The target is the PTS EIIB type-1 domain of the PTS system beta-glucoside-specific EIIBCA component from Dickeya chrysanthemi.

Target sequence: MNYETLASEIRDGVGGQENIISVIHCATRLRFKLRDNTNANADALKNNPGIIMVVESGGQFQVVVGNQVADVYQALLSLDGMARFS

Starting antibody Fv, with the heavy (H:) and light (L:) chains each numbered sequentially: VH: QVQLQQSGPRLVRPSQTLSLTCAISGDSVSKRGRVWSWIRQSPSRGLEWLGRTYYHLRWYNDYAVSVKSRITVNPDTSRNQFTLQLNSVTPEDTALYYCARDLVVGGVVKEVFAYWGQGTLVTVSS VL: QSALTQPASVSGSPGQSITISCTGTSSILGEEAQVSWYQQHPDKAPKVLLYENNKRISGVSSRFSGSKSGNTASLTISGLQAEDQADYHCSSTNEDTGFVFGGGTKLTVL

All structures and binding effects here were predicted by a model, and experiments might show something different.

## Variant 1: H:V108I

H:V108, in CDR-H3, rested against the target strand residues V54, V55 and E56. Lengthening it to isoleucine left predicted affinity about the same, and the starting design remained the parent. Isoleucine kept those contacts and also reached target A42 on a helix, so there seemed to be room for another methyl group but little reward for it.

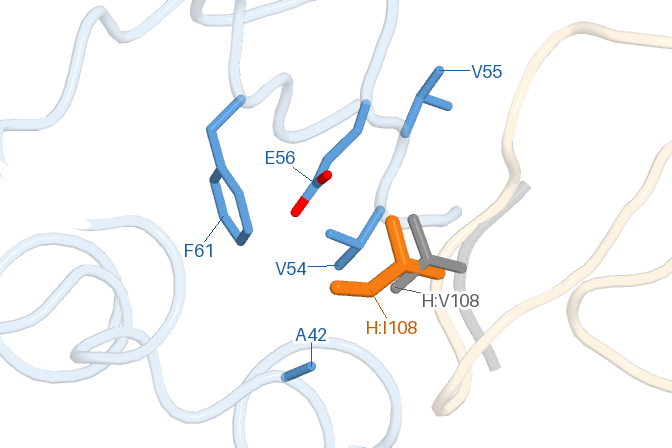
H:V108I beside target A42, V54, V55, E56 and F61, with the old side chain gray, the new one orange and target residues blue. Dashes in these pictures mark polar contacts in a single prediction; the discussion ignores those that don't recur across predictions.

## Variant 2: H:E111Y

In CDR-H3, H:E111 formed a salt bridge with target R29, hydrogen-bonded to S57 and lay against V55 and S57. With tyrosine there, predicted affinity was far lower, and the parent was kept. The variant could not be placed reliably on the target. Removing the charge that paired with R29 probably hurt, and the bulky ring may have fitted poorly too.

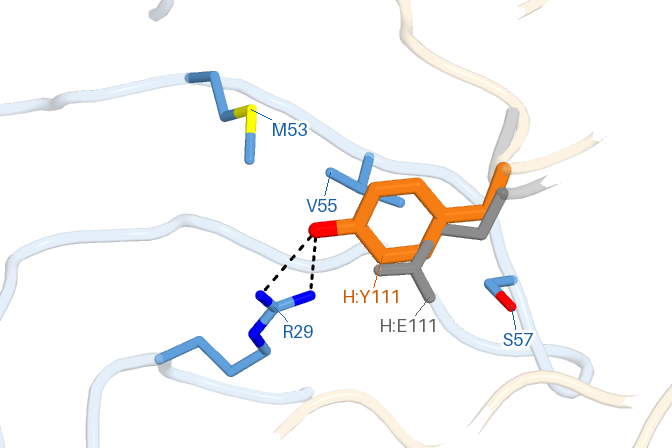
H:E111Y with target R29, M53, V55 and S57.

## Variant 3: H:R52I/H:Y54T/H:H56F/L:E52M

H:R52 sat near target R29 and L:E52 near target E56, each facing a like charge. In CDR-H2, H:Y54 touched target I52 and M53, while H:H56 lay against P49, I51 and I52 and hydrogen-bonded to the backbone of P49 and I51.

The combination was predicted to bind more weakly and was dropped. No dependable pose emerged. Losing the tyrosine ring and histidine's hydrogen bonds may have outweighed any relief from charge repulsion, but the effects could not be separated.

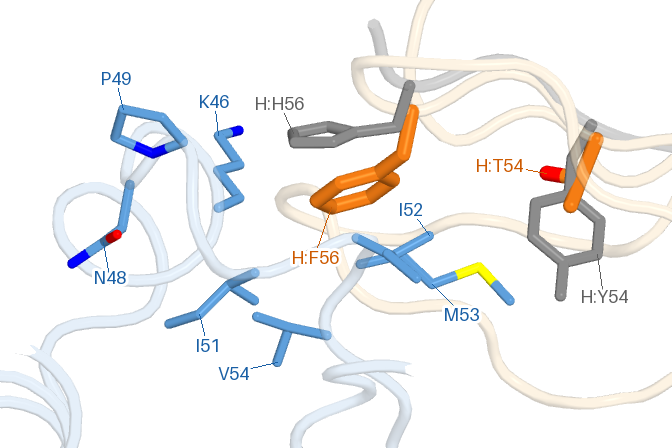
H:H56F and H:Y54T laid onto the parent's pose, near target P49, I51, I52 and M53.

## Variant 4: H:H56L

This change replaced only the histidine that bonded to the target backbone at P49 and I51. Predicted affinity decreased sharply, so H:H56 stayed. The new contacts were too uncertain to describe. Leucine offers hydrophobic surface but no side-chain hydrogen bonds, which suggested that this target loop favored a flat, polar ring.

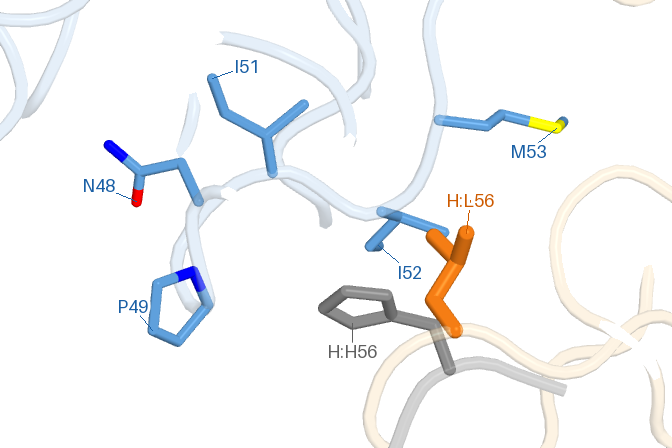
H:H56L superimposed on the parent's pose, with target N48, P49, I51, I52 and M53.

## Variant 5: H:R32D

H:R32, in CDR-H1, hydrogen-bonded to the backbone of target K46 and N48 and leaned on N47, at the end of a helix. The predicted effect of aspartate was negative, and it was not carried forward. Its binding geometry was unresolved. Backbone carbonyls at a helix end generally suit a positive hydrogen-bond donor, a role that a short, acidic side chain cannot fill.

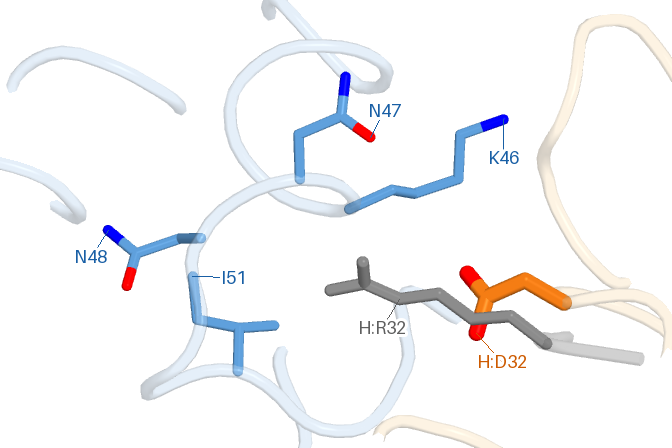
H:R32D near target K46, N47, N48 and I51.

## Variant 6: H:R32T

The same arginine, which reached target K46, N47 and N48, became a small, neutral threonine. This variant also scored below the parent and was set aside, again without a trustworthy pose. Aspartate's negative charge was therefore unlikely to be the whole explanation, since both replacements gave up arginine's reach and positive charge.

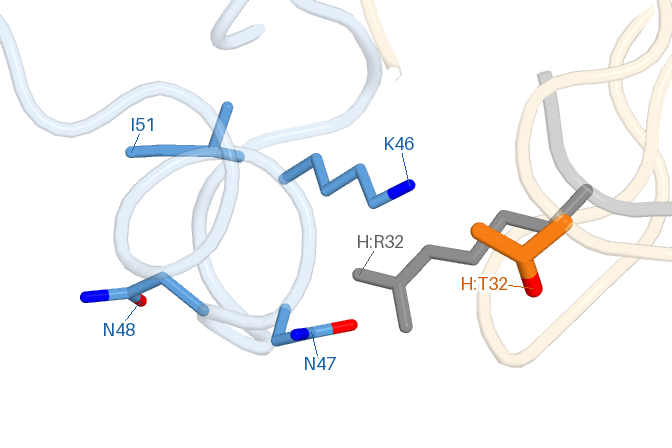
H:R32T near target K46, N47, N48 and I51.

## Variant 7: H:K110A/L:A33K/L:T93R/L:E95D

H:K110 in CDR-H3 made a salt bridge with target E56, and L:A33 in CDR-L1 grazed G58. In CDR-L3, L:T93 hydrogen-bonded to target S57 and L:E95 touched C26.

Predicted affinity was lower, leaving the parent in place. The modelled complex was too uncertain to interpret. Losing the salt bridge or crowding S57 with arginine could have contributed, though neither was tested alone.

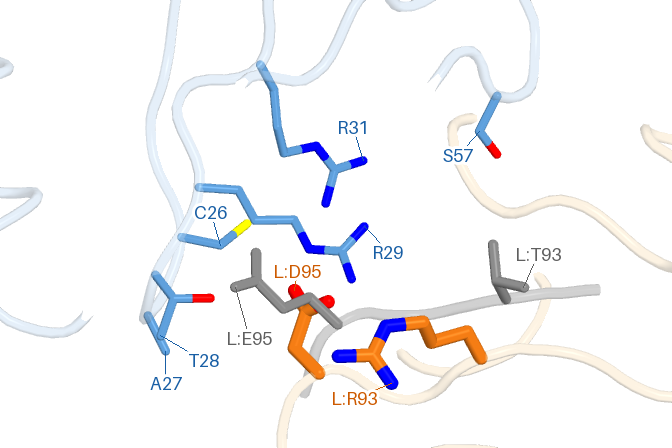
L:E95D and L:T93R with target C26, A27, T28, R29, R31 and S57.

## Variant 8: H:G107A

H:G107, in CDR-H3, made only glancing contact with target K46 and V54. The alanine variant was predicted to bind far more tightly and became the parent.

The new methyl group settled against target A42, D43 and K46. It probably filled a gap beside the helix, and alanine may also have made the loop less flexible. H:R32 lost its hydrogen bonds to the backbone of target K46 and N48, so those particular bonds were apparently dispensable here.

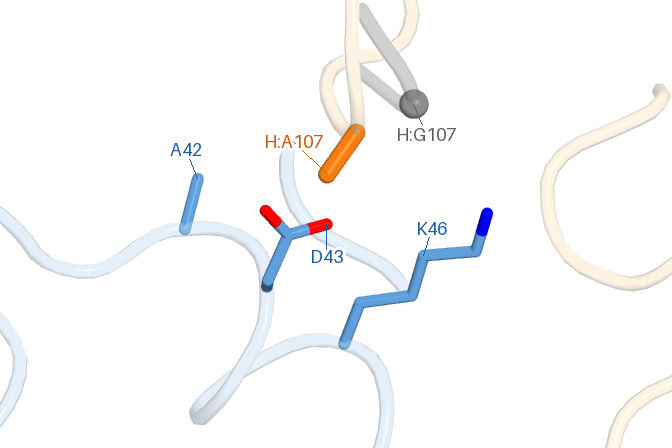
H:G107A beside target A42, D43 and K46.

## Variant 9: H:L57N/H:A107G/L:E32D/L:Q34E

In the new parent, H:L57 in CDR-H2 touched target P49, and H:A107 sat against A42, D43 and K46. In CDR-L1, L:E32 hydrogen-bonded to target Q60, while L:Q34 bonded to S57 and contacted S57 and G58.

The set scored far below the parent and was discarded, with no reliable placement on the target. Undoing the alanine was the likeliest cause, given variant 8, although the other changes may have added to the loss.

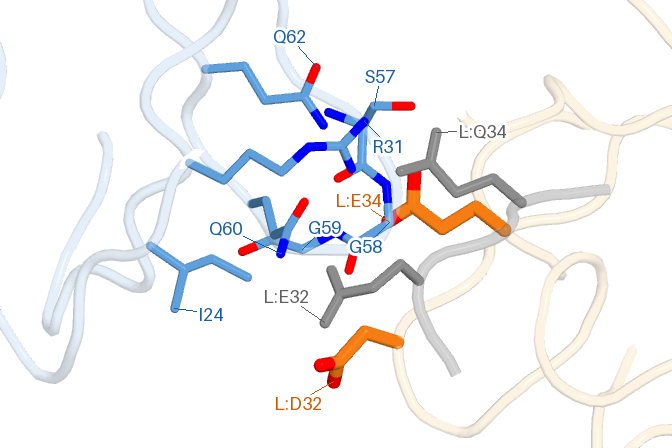
L:Q34E and L:E32D laid onto the parent's pose, near target S57, G58, G59 and Q60.

## Variant 10: H:R58V

H:R58 lay in CDR-H2 and had no consistent contact with the target. Predicted affinity increased with valine, and this variant became the parent. Valine made no lasting contact either, so the contacts did not explain the gain. An indirect effect on loop shape or overall charge was possible.

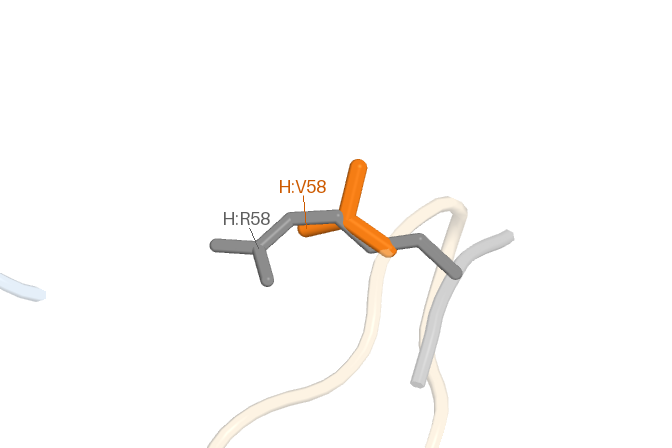
H:R58V, with no target residue close enough to be drawn.

## Variant 11: H:L57N/L:Q34E/L:E95G/L:T97D

H:L57 rested on target P49 and L:Q34 on G58. L:E95 now touched target C26 and T28, hydrogen-bonded to T28 and formed a salt bridge with R31, whereas its CDR-L3 neighbor L:T97 had no regular partner. Predicted affinity was essentially unchanged, and the parent was retained.

H:N57 only brushed target P49, and L:G95 only brushed R29 and R31. However, L:E34 contacted target S57 and G58 and bonded to the backbone of G58 and G59, while L:D96 gained bonds to the backbone of A27 and T28. H:R34 also came near the like-charged target K46. Gains and losses may have cancelled. Because H:L57N/L:Q34E was tolerated here, it looked less likely to have caused the drop in variant 9.

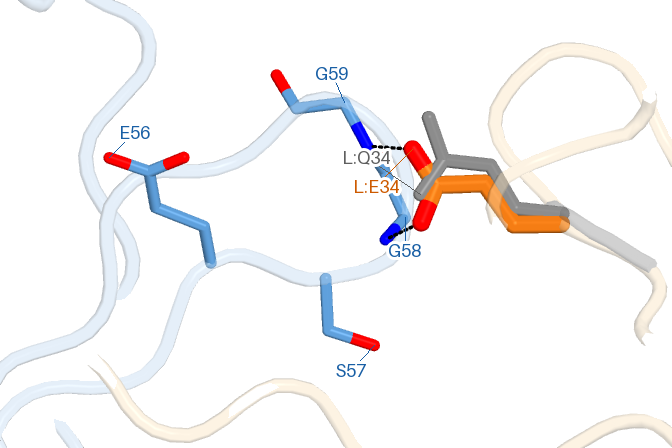
L:Q34E with target E56, S57, G58 and G59.

## Variant 12: H:W59F/H:V108I/L:T93V/L:N94L

H:V108 still lay along target V54, V55 and E56, and L:T93 only skimmed S57. Neither H:W59 in CDR-H2 nor L:N94 in CDR-L3 touched the target consistently. Together the changes had a positive predicted effect, and all were carried forward.

H:I108 contacted target A42, V55 and E56, L:V93 remained marginal at S57, and H:F59 and L:L94 found no steady partners. L:E95 lost its salt bridge with target R31. No single change could be credited, especially as H:V108I alone had been neutral in an earlier parent.

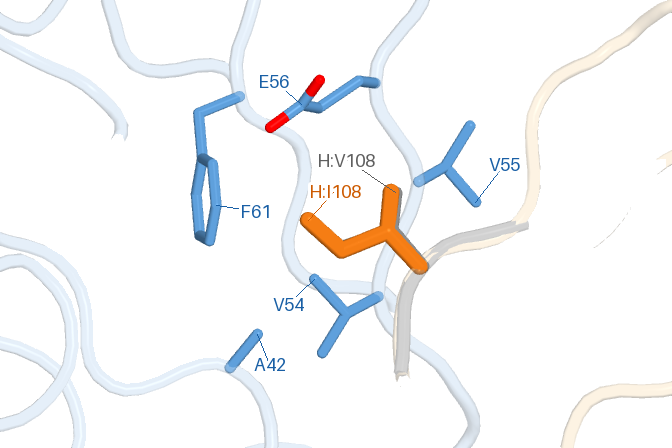
H:V108I among target A42, V54, V55, E56 and F61.

## Variant 13: H:H56I

H:H56 had kept its hydrogen bonds to the backbone of target P49 and I51, along with its packing against both and I52. Isoleucine was predicted to bind far more weakly and was not adopted.

It touched only target I52. Elsewhere, H:V109 gained contact with target V55 and L:D96 formed a salt bridge with R31, evidently without making up the loss. As with leucine, an aliphatic side chain seemed unable to replace histidine's shape and hydrogen bonding.

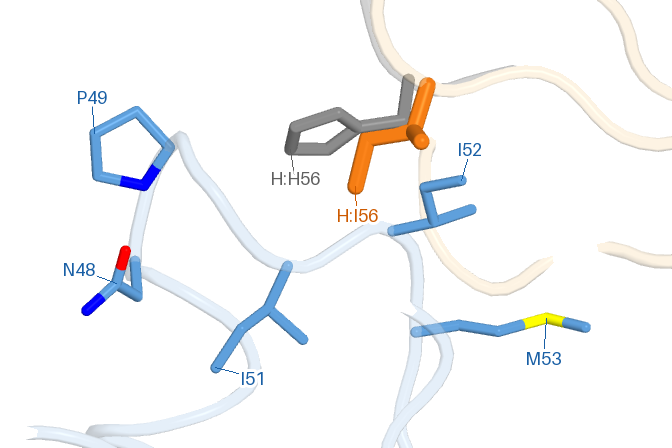
H:H56I with target N48, P49, I51, I52 and M53.

## Variant 14: H:Y54L

The ring of H:Y54 covered the hydrophobic target residues I52 and M53. Leucine lowered predicted affinity, so tyrosine was kept.

Leucine still touched both residues, but other contacts shifted. H:V35 lost target M53, H:E111 no longer packed against S57, and L:Q34 lost its bond to the G59 backbone. Meanwhile H:L57 gained contact with target P49, and L:D96 touched A27 and bonded to its backbone. The broad ring may have helped seat the surrounding loops.

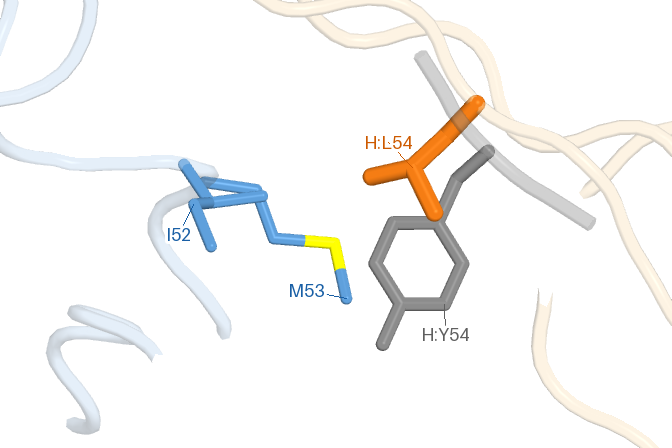
H:Y54L against target I52 and M53.

## Variant 15: H:I108W

H:I108 sat between target A42 on the helix and V55 and E56 on the strand. With tryptophan, predicted affinity decreased greatly, and the parent stood.

The larger ring kept those partners and added target V54 and F61. H:V109 also gained contact with target M53, L:Q34 with S57, and L:E32 bonded to Q60. Yet H:V109 lost its backbone hydrogen bond with target E56, H:K110 stopped packing against E56, and H:Y54 left M53. Tryptophan probably pried CDR-H3 away from a strand where valine and isoleucine both fitted.

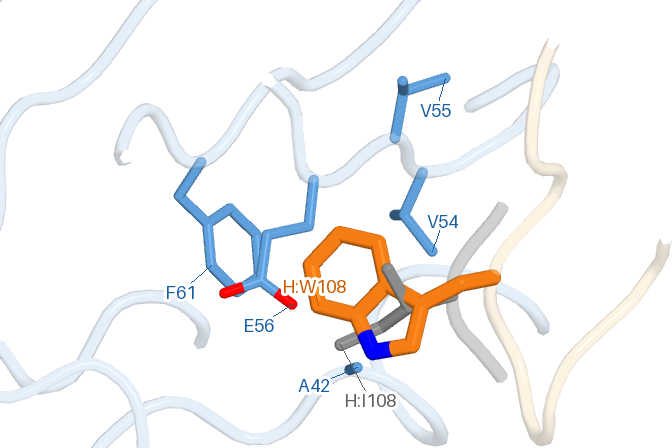
H:I108W among target A42, V54, V55, E56 and F61.

## What the predictions favored

The best design was variant 12, predicted to bind far more tightly than the start. It carried H:R58V/H:W59F/H:G107A/H:V108I/L:T93V/L:N94L.

Final sequence: VH: QVQLQQSGPRLVRPSQTLSLTCAISGDSVSKRGRVWSWIRQSPSRGLEWLGRTYYHLVFYNDYAVSVKSRITVNPDTSRNQFTLQLNSVTPEDTALYYCARDLVVGAIVKEVFAYWGQGTLVTVSS VL: QSALTQPASVSGSPGQSITISCTGTSSILGEEAQVSWYQQHPDKAPKVLLYENNKRISGVSSRFSGSKSGNTASLTISGLQAEDQADYHCSSVLEDTGFVFGGGTKLTVL

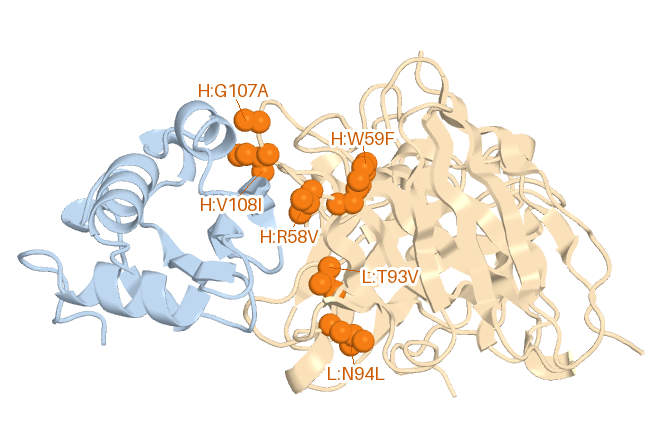
The final complex, with the target pale blue, the binder pale orange and side chains that differ from the start as orange spheres.

The final interface was modelled with confidence and centered on CDR-H3, where H:V109 paired backbone to backbone with target V54 and E56. Around that pairing, the predictions favored alanine over glycine at H:107, facing the helix, and a modest branched side chain, valine or isoleucine, at H:108. They also favored glutamate at H:111 for target R29 and S57. H:K110 complemented target E56, although it was never changed alone.

Outside CDR-H3, the preferred residues were histidine at H:56 for the backbone of target P49 and I51, tyrosine at H:54 over I52 and M53, and a long, positive arginine at H:32 by the helix end. Valine was favored over arginine at H:58 for reasons the contacts did not reveal. Light-chain contacts varied between models and appeared more forgiving.

The changes to avoid, by these predictions, were aliphatic replacements for H:H56 or H:Y54, short side chains at H:32, and bulky aromatics at H:108 or H:111. Extra packing did not appear to pay when it disturbed hydrogen bonds to the target's backbone.